Client: The target is an unannotated protein from an Actinomycetota bacterium, possibly a single domain of it: MRFGCDGRDAATIYFDLHQRTLRHELYFLPAPEDQARKAELAIWVLQRNHDLYGTRFSMGPEGDIYLTGRLALEHLTVGELDRIIGVLYEVVERWFGAAVKIAYGPRT

The starting nanobody, numbered sequentially along its chain, is: QVQLVETGGGLVQAGGSLRLSCAASGNLSGLVYMGWFRQAPGKQRELVAAILRSGRLLYADSVKGRFTISRDNTKGSVYLQMNSLKPEDTAVYYCAAIILGPDLISYAYWGRGTQVTVSS

Computed backbone of the complex, before any changes:
């Protein structure tokens, strides 16, 4: 089991295996404590999801932002793993700065 | 597994400088980003600076031009050079690392924090 601040439970892991999928989950950004900022960030990531391919922003139970998605195991190849990893790093590179500004930046 | 230990905090006069270090141990394969967050009493935790896997640097507007983040790729250590310090910079500073494991599940690791106090 992982050590870290990820609060995923065993039922989530079991469900993923039972659906014959490989789930990816990248911790993107911790939630701001301010509820207005949390709401702004949530709307912003939903708007980004409109144009994302291969992954999507998700919000965890505490409001932390993740990138998640699933691939059917029958389609799993080394090439597909590399593609998923590449997309994840590209999304972080492209959008992390803007997300930080919304979550923690000045209010103007 | 990754462990992060911050050092270099302390008491400093306004206008002074400090250099924070974050020693990282363990497997850093799959690093997504490392960075510094801070939290002052009664305030929200905020990002100060981050370095992405690509090497791209990001700064909070409040510290841009005064703080510099850097990484020693050989040791995996991350540093925060803080110049022209202001009383508003007083906070506990935390190092963080986000690691994507080979199972495509990531982990967020946090250090214990180091206190920075800037007196006027």
């Amino acid at each position: 089991m992982r050590f870290g601040c990820d609060g995923r439970d065993a039922a989530t892991i079991y469900f993923d295996l039972h659906q014959r999928t490989l789930r990816h989950e990248l911790y993107f950004l911790p939630a701001p404590e301010d509820q207005a900022r949390k709401a702004e960030l949530a709307i912003w990531v939903l708007q980004r999801n409109h144009d994302l391919y291969g992954t999507r922003f998700s919000m965890g139970p505490e409001g932390d932002i993740y990138l998640t998605g699933r691939l059917a195991l029958e389609h799993l190849t080394v090439g597909e793993l590399d593609r998923i990893i590449g997309v994840l790093y590209e999304v972080v590179e492209r959008w992390f700065g803007a997300a930080v500004k919304i979550a923690y930046g000045p209010r103007t | 597994q990754v462990q992060l230990v911050e050092t270099g905090g302390g008491l400093v006069q306004a206008g002074g400088s400090l250099r924070l270090s974050c020693a990282a141990s363990g497997n850093l394969s799959g690093l997504v980003y490392m960075g510094w967050f801070r939290q002052a009493p009664g305030k929200q935790r905020e990002l100060v600076a981050a370095i992405l896997r690509s090497g791209r640097l990001l700064y909070a507007d409040s510290v841009k031009g005064r703080f510099t983040i850097s990484r020693d790729n050989t040791k995996g250590s991350v540093y925060l050079q803080m110049n022209s310090l202001k009383p508003e910079d007083t906070a506990v500073y935390y190092c963080a690392a986000i690691i994507l494991g080979p199972d495509l599940i990531s982990y967020a690791y946090w250090g214990r924090g180091t206190q920075v106090t800037v007196s006027s």

Consultant: Every structure and binding effect here is computed, and none is measured.

Client: What does R56Y/L104Y do, in CDR2 and CDR3?

Consultant: Computed binding goes down sharply, and no reliable pose emerges. Binder R56 forms a salt bridge with target E93, while binder L104 nestles against target H24, L81 and I85. Lost charge pairing or crowding by tyrosine could be responsible.

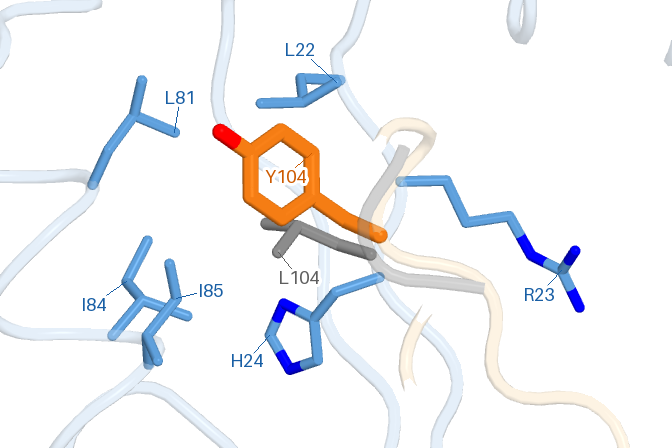
L104Y near target H24, L81 and I85, with the old side chain gray, the new one orange and the target's residues blue. Dashes in these pictures mark polar contacts in a single prediction; the text follows the consensus of the predictions, so the two can differ.

Client: How about A108I, in CDR3?

Consultant: It is a better predicted binder and becomes the baseline. Both side chains touch target Y27, but the larger isoleucine probably covers more of that aromatic ring.

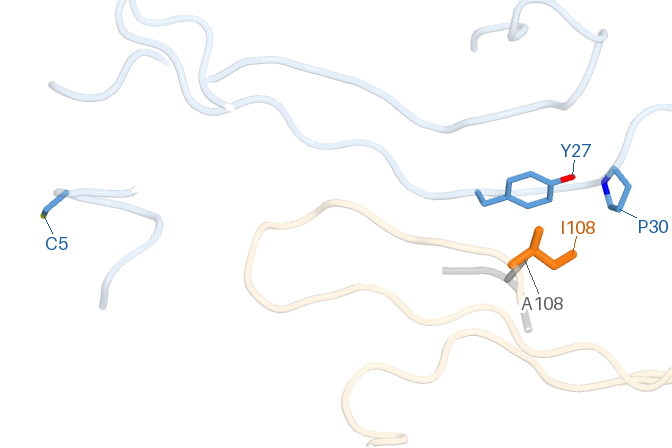
A108I with target C5, Y27 and P30.

Client: And I105R, in the same loop?

Consultant: The predicted effect is strongly negative. Isoleucine rests against target E25. Arginine adds a salt bridge there but approaches the like-charged target R23, and binder E46 loses touch with target Y104. Repulsion may outweigh the new bridge.

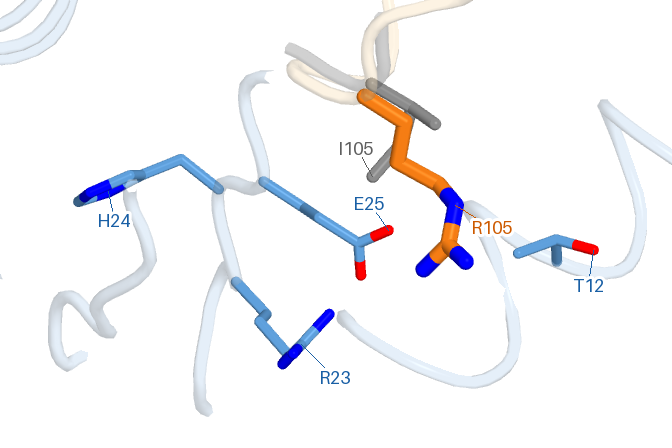
I105R with target R23, H24 and E25.

Client: What happens with L58I/Y107T, in CDR2 and CDR3?

Consultant: Computed binding goes up, so both edits join the baseline. Binder I58 keeps leucine's contacts with target F96 and G97 and reaches V100, while binder L47 and A50 now meet target F96. The old tyrosine only grazes target Y27, and threonine makes no lasting contact. A snugger hydrophobic fit is plausible, though neither edit can be credited alone.

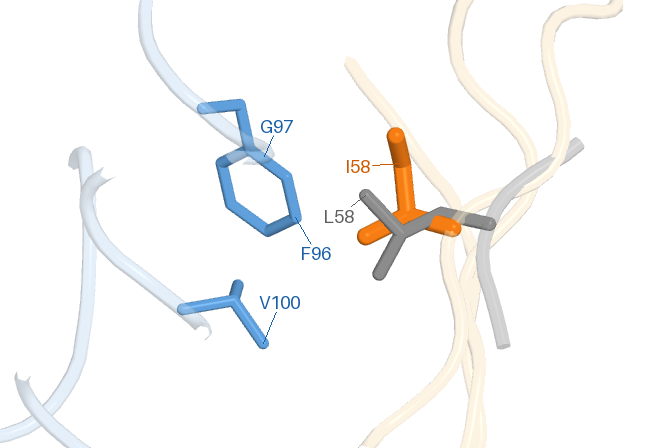
L58I with target F96, G97 and V100.

Client: What of L52W/S106Q, also in those loops?

Consultant: This candidate is a far poorer predicted binder, without a dependable pose. Binder L52 lies against target E93 and F96, and binder S106 hydrogen-bonds to the target backbone at E25 and Y27. Either larger replacement might overfill its space.

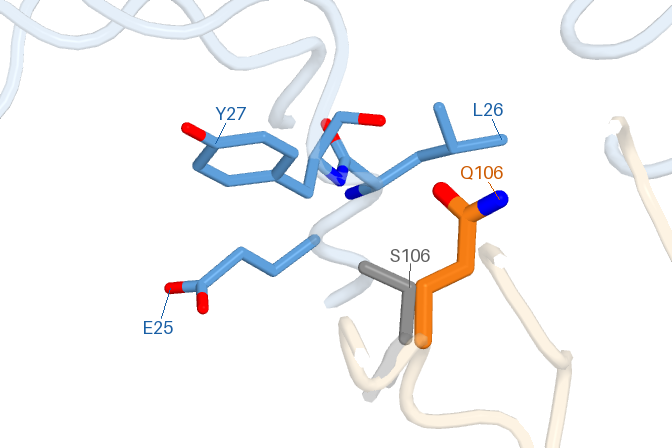
S106Q laid onto the earlier design's pose, with target E25, L26 and Y27.

Client: How does I98V fare, in CDR3?

Consultant: The predicted effect is positive, and the edit is carried forward. Valine retains isoleucine's contact with target Y27. Binder W110 gains contact with target P30, while binder Q44 loses a backbone hydrogen bond to target E33. The smaller side chain may let its neighbours settle closer.

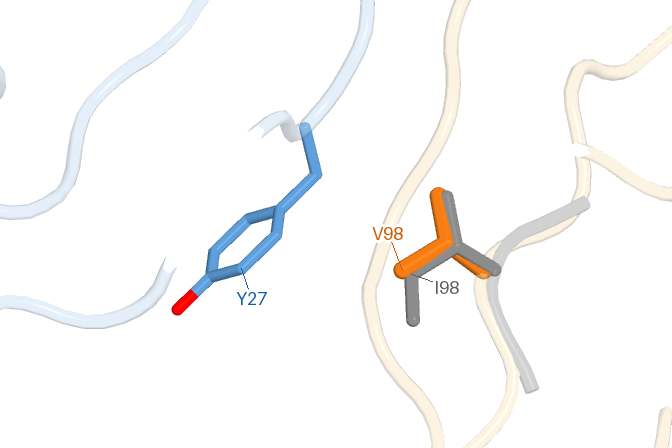
I98V with target Y27.

Client: And A50G/S54D, both in CDR2?

Consultant: Computed binding goes down steeply, leaving the pose uncertain. Glycine removes the methyl group that touches target F96. Aspartate puts a negative charge where serine hydrogen-bonds to the acidic target E93. Either could do harm.

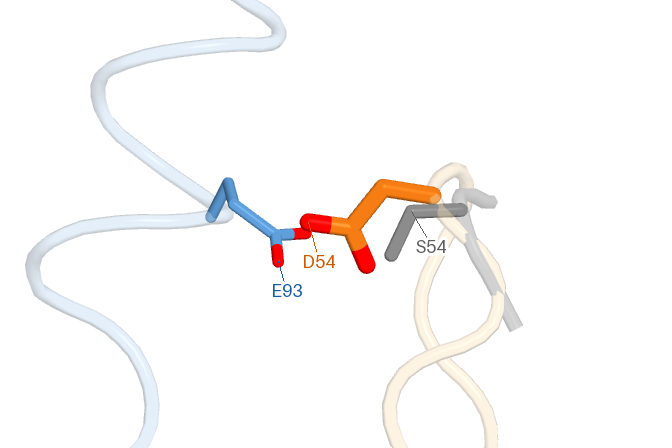
S54D laid onto the earlier design's pose, with target E93.

Client: What about Y33L/L100N, in CDR1 and CDR3?

Consultant: The predicted effect is large and negative, with no trustworthy pose. Binder Y33 leans on target F96 and hydrogen-bonds to the backbone of target F28, which leucine's side chain cannot do. Polar asparagine also seems ill suited to replace binder L100 against target L26.

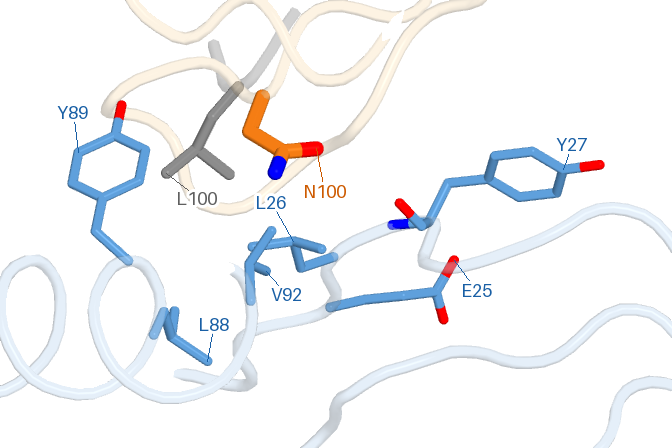
L100N with target L26, L88, Y89 and V92.

Client: What does Y33I do alone?

Consultant: It makes a poorer predicted binder. Isoleucine still touches target F96 and adds V92, and binder V32 reaches target Y89, but the hydrogen bond to target F28 disappears. The added hydrophobic contact apparently cannot replace it.

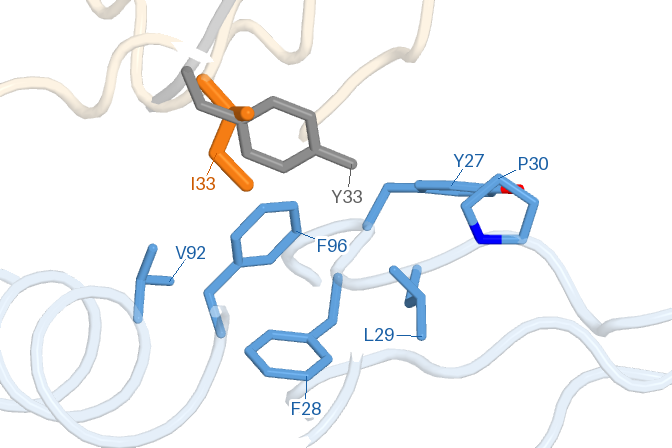
Y33I with target F28, V92 and F96.

Client: How about I105K, in CDR3?

Consultant: Computed binding holds about level, so the baseline stays. Isoleucine, which now rests against target H24, gives way to a lysine that only brushes target R23 and E25, while binder L104 picks up target L22. Positive charge alone therefore seems insufficient to explain the arginine result.

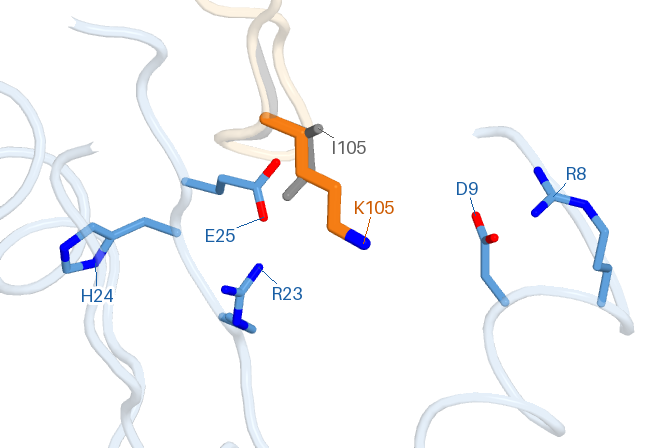
I105K with target R23, H24 and E25.

Client: And T107P, nearby?

Consultant: The predicted effect is neutral, and threonine stays. Both residues merely skim target Y27. Binder S106 loses hydrogen bonds to the target backbone, and binder I105 leaves target H24. New contacts may compensate, from binder V32 and R53 to target Y89 and from binder V98 to target L26.

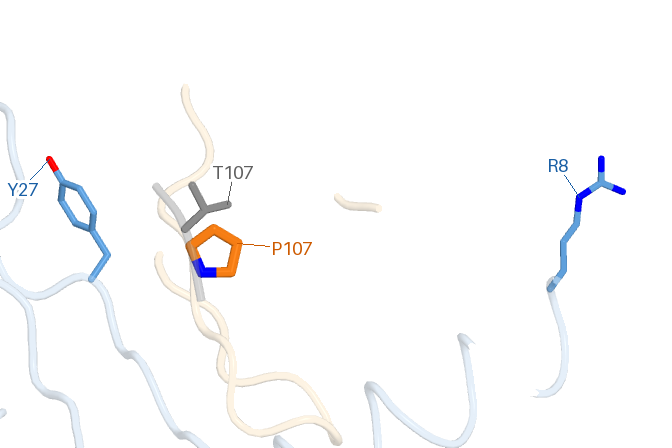
T107P with target R8 and Y27.

Client: What happens with L52A, in CDR2?

Consultant: Computed binding goes down a long way. Leucine lies against target E93 and F96, whereas alanine hardly reaches E93 and loses F96. That probably leaves a gap, which a new contact between binder V32 and target Y89 does not offset.

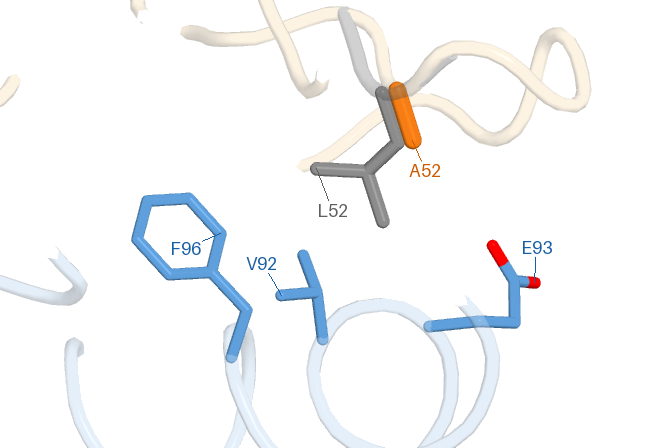
L52A with target V92, E93 and F96.

Client: What of L100F/I108T, both in CDR3?

Consultant: The pair gives a poorer predicted binder. Phenylalanine keeps target L26 and adds L88. Threonine keeps target Y27 but gives up P30, which binder I108 touches in this baseline, and binder Q44 loses its hydrogen bond to target D34. Those losses may dominate, but the edits cannot be separated.

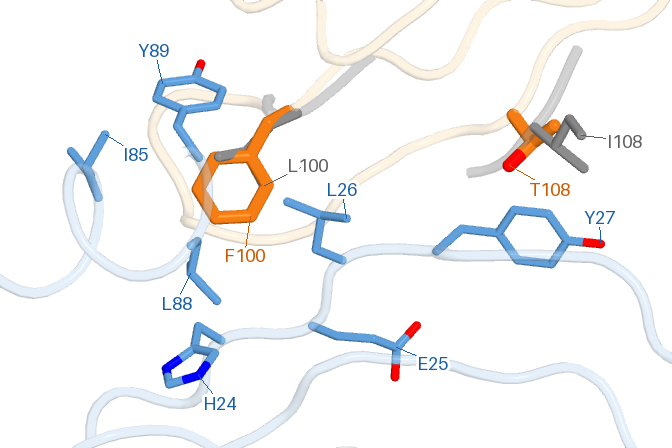
L100F/I108T with target L26, Y27 and L88.

Client: How does S54Q fare, in CDR2?

Consultant: Computed binding is essentially unchanged, and serine is retained. Glutamine gives up the hydrogen bond to target E93 and barely reaches that residue, so the bond looks dispensable.

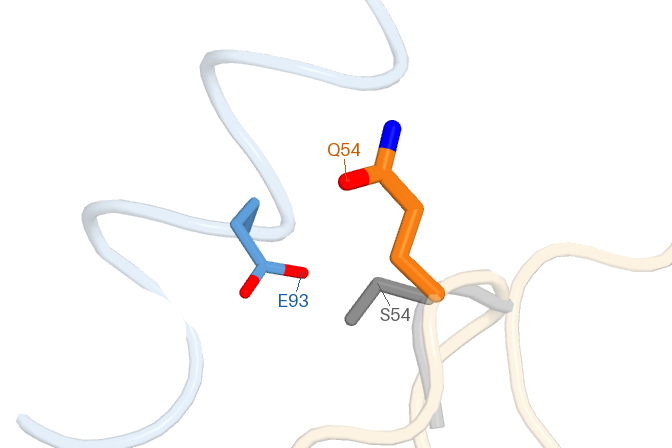
S54Q with target E93.

Client: And I108G, in CDR3?

Consultant: The predicted effect is heavily negative. Isoleucine's contacts with target Y27 and P30 vanish, leaving only glancing ones with target F3 and C5. Glycine probably uncovers that hydrophobic patch and may loosen the loop.

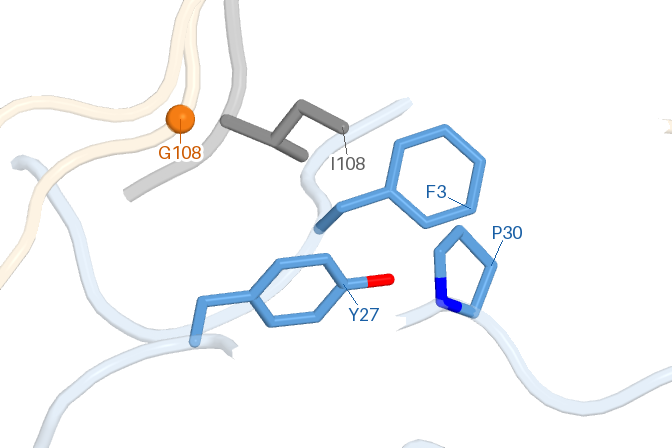
I108G with target F3, Y27 and P30.

Client: What about V98P/I108L, in that loop too?

Consultant: Computed binding goes down. Both positions still touch target Y27, but leucine misses target P30, and binder L47 loses target F96. Leucine's shape or proline's backbone constraint could be the cause.

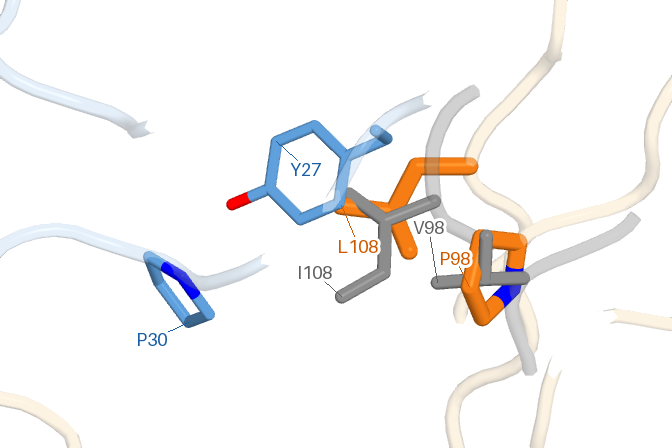
V98P/I108L with target Y27 and P30.

Client: What does Y33K/L52I do, in CDR1 and CDR2?

Consultant: It is a much poorer predicted binder, with no convincing pose. Both original residues touch target F96. Lysine brings a charge to that nonpolar surface in place of the tyrosine bonded to target F28, and isoleucine branches differently from leucine. Their shares of the loss are unknown.

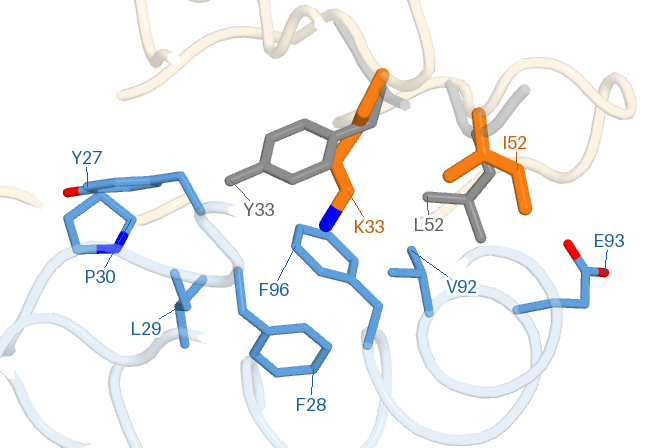
Y33K/L52I laid onto the earlier design's pose, with target F28, E93 and F96.

Client: Which design comes out best overall?

Consultant: The one carrying L58I/I98V/Y107T/A108I, a far better predicted binder than the start, with a confidently modelled interface: QVQLVETGGGLVQAGGSLRLSCAASGNLSGLVYMGWFRQAPGKQRELVAAILRSGRLIYADSVKGRFTISRDNTKGSVYLQMNSLKPEDTAVYYCAAVILGPDLISTIYWGRGTQVTVSS

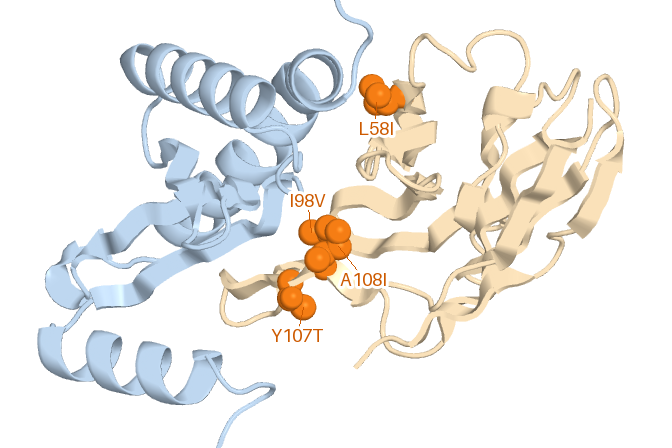
The final complex, target pale blue and binder pale orange, with side chains that differ from the start as orange spheres.

Client: So what does this target want from a binder?

Consultant: The predictions favor close hydrophobic cover of two areas. Around target F96 on the helix, they favor leucine at binder 52 and tyrosine at 33, which also bonds to the backbone of target F28, supported by binder L47, A50 and I58. Around target Y27 and P30, they favor isoleucine at binder 108 and the compact valine at 98.

Binder L104 and S106 pair with the target strand's backbone at E25, and binder L100 covers target L26. Keeping these looks prudent, although they change only in paired edits. Binder 54 tolerates glutamine, 105 lysine and 107 proline, without predicted gain.

The predictions argue against alanine at binder 52, glycine at 108, isoleucine at 33 and arginine at 105. On weaker evidence from paired edits, they also disfavor extra bulk at binder 52, 104 or 106 and a negative charge beside target E93.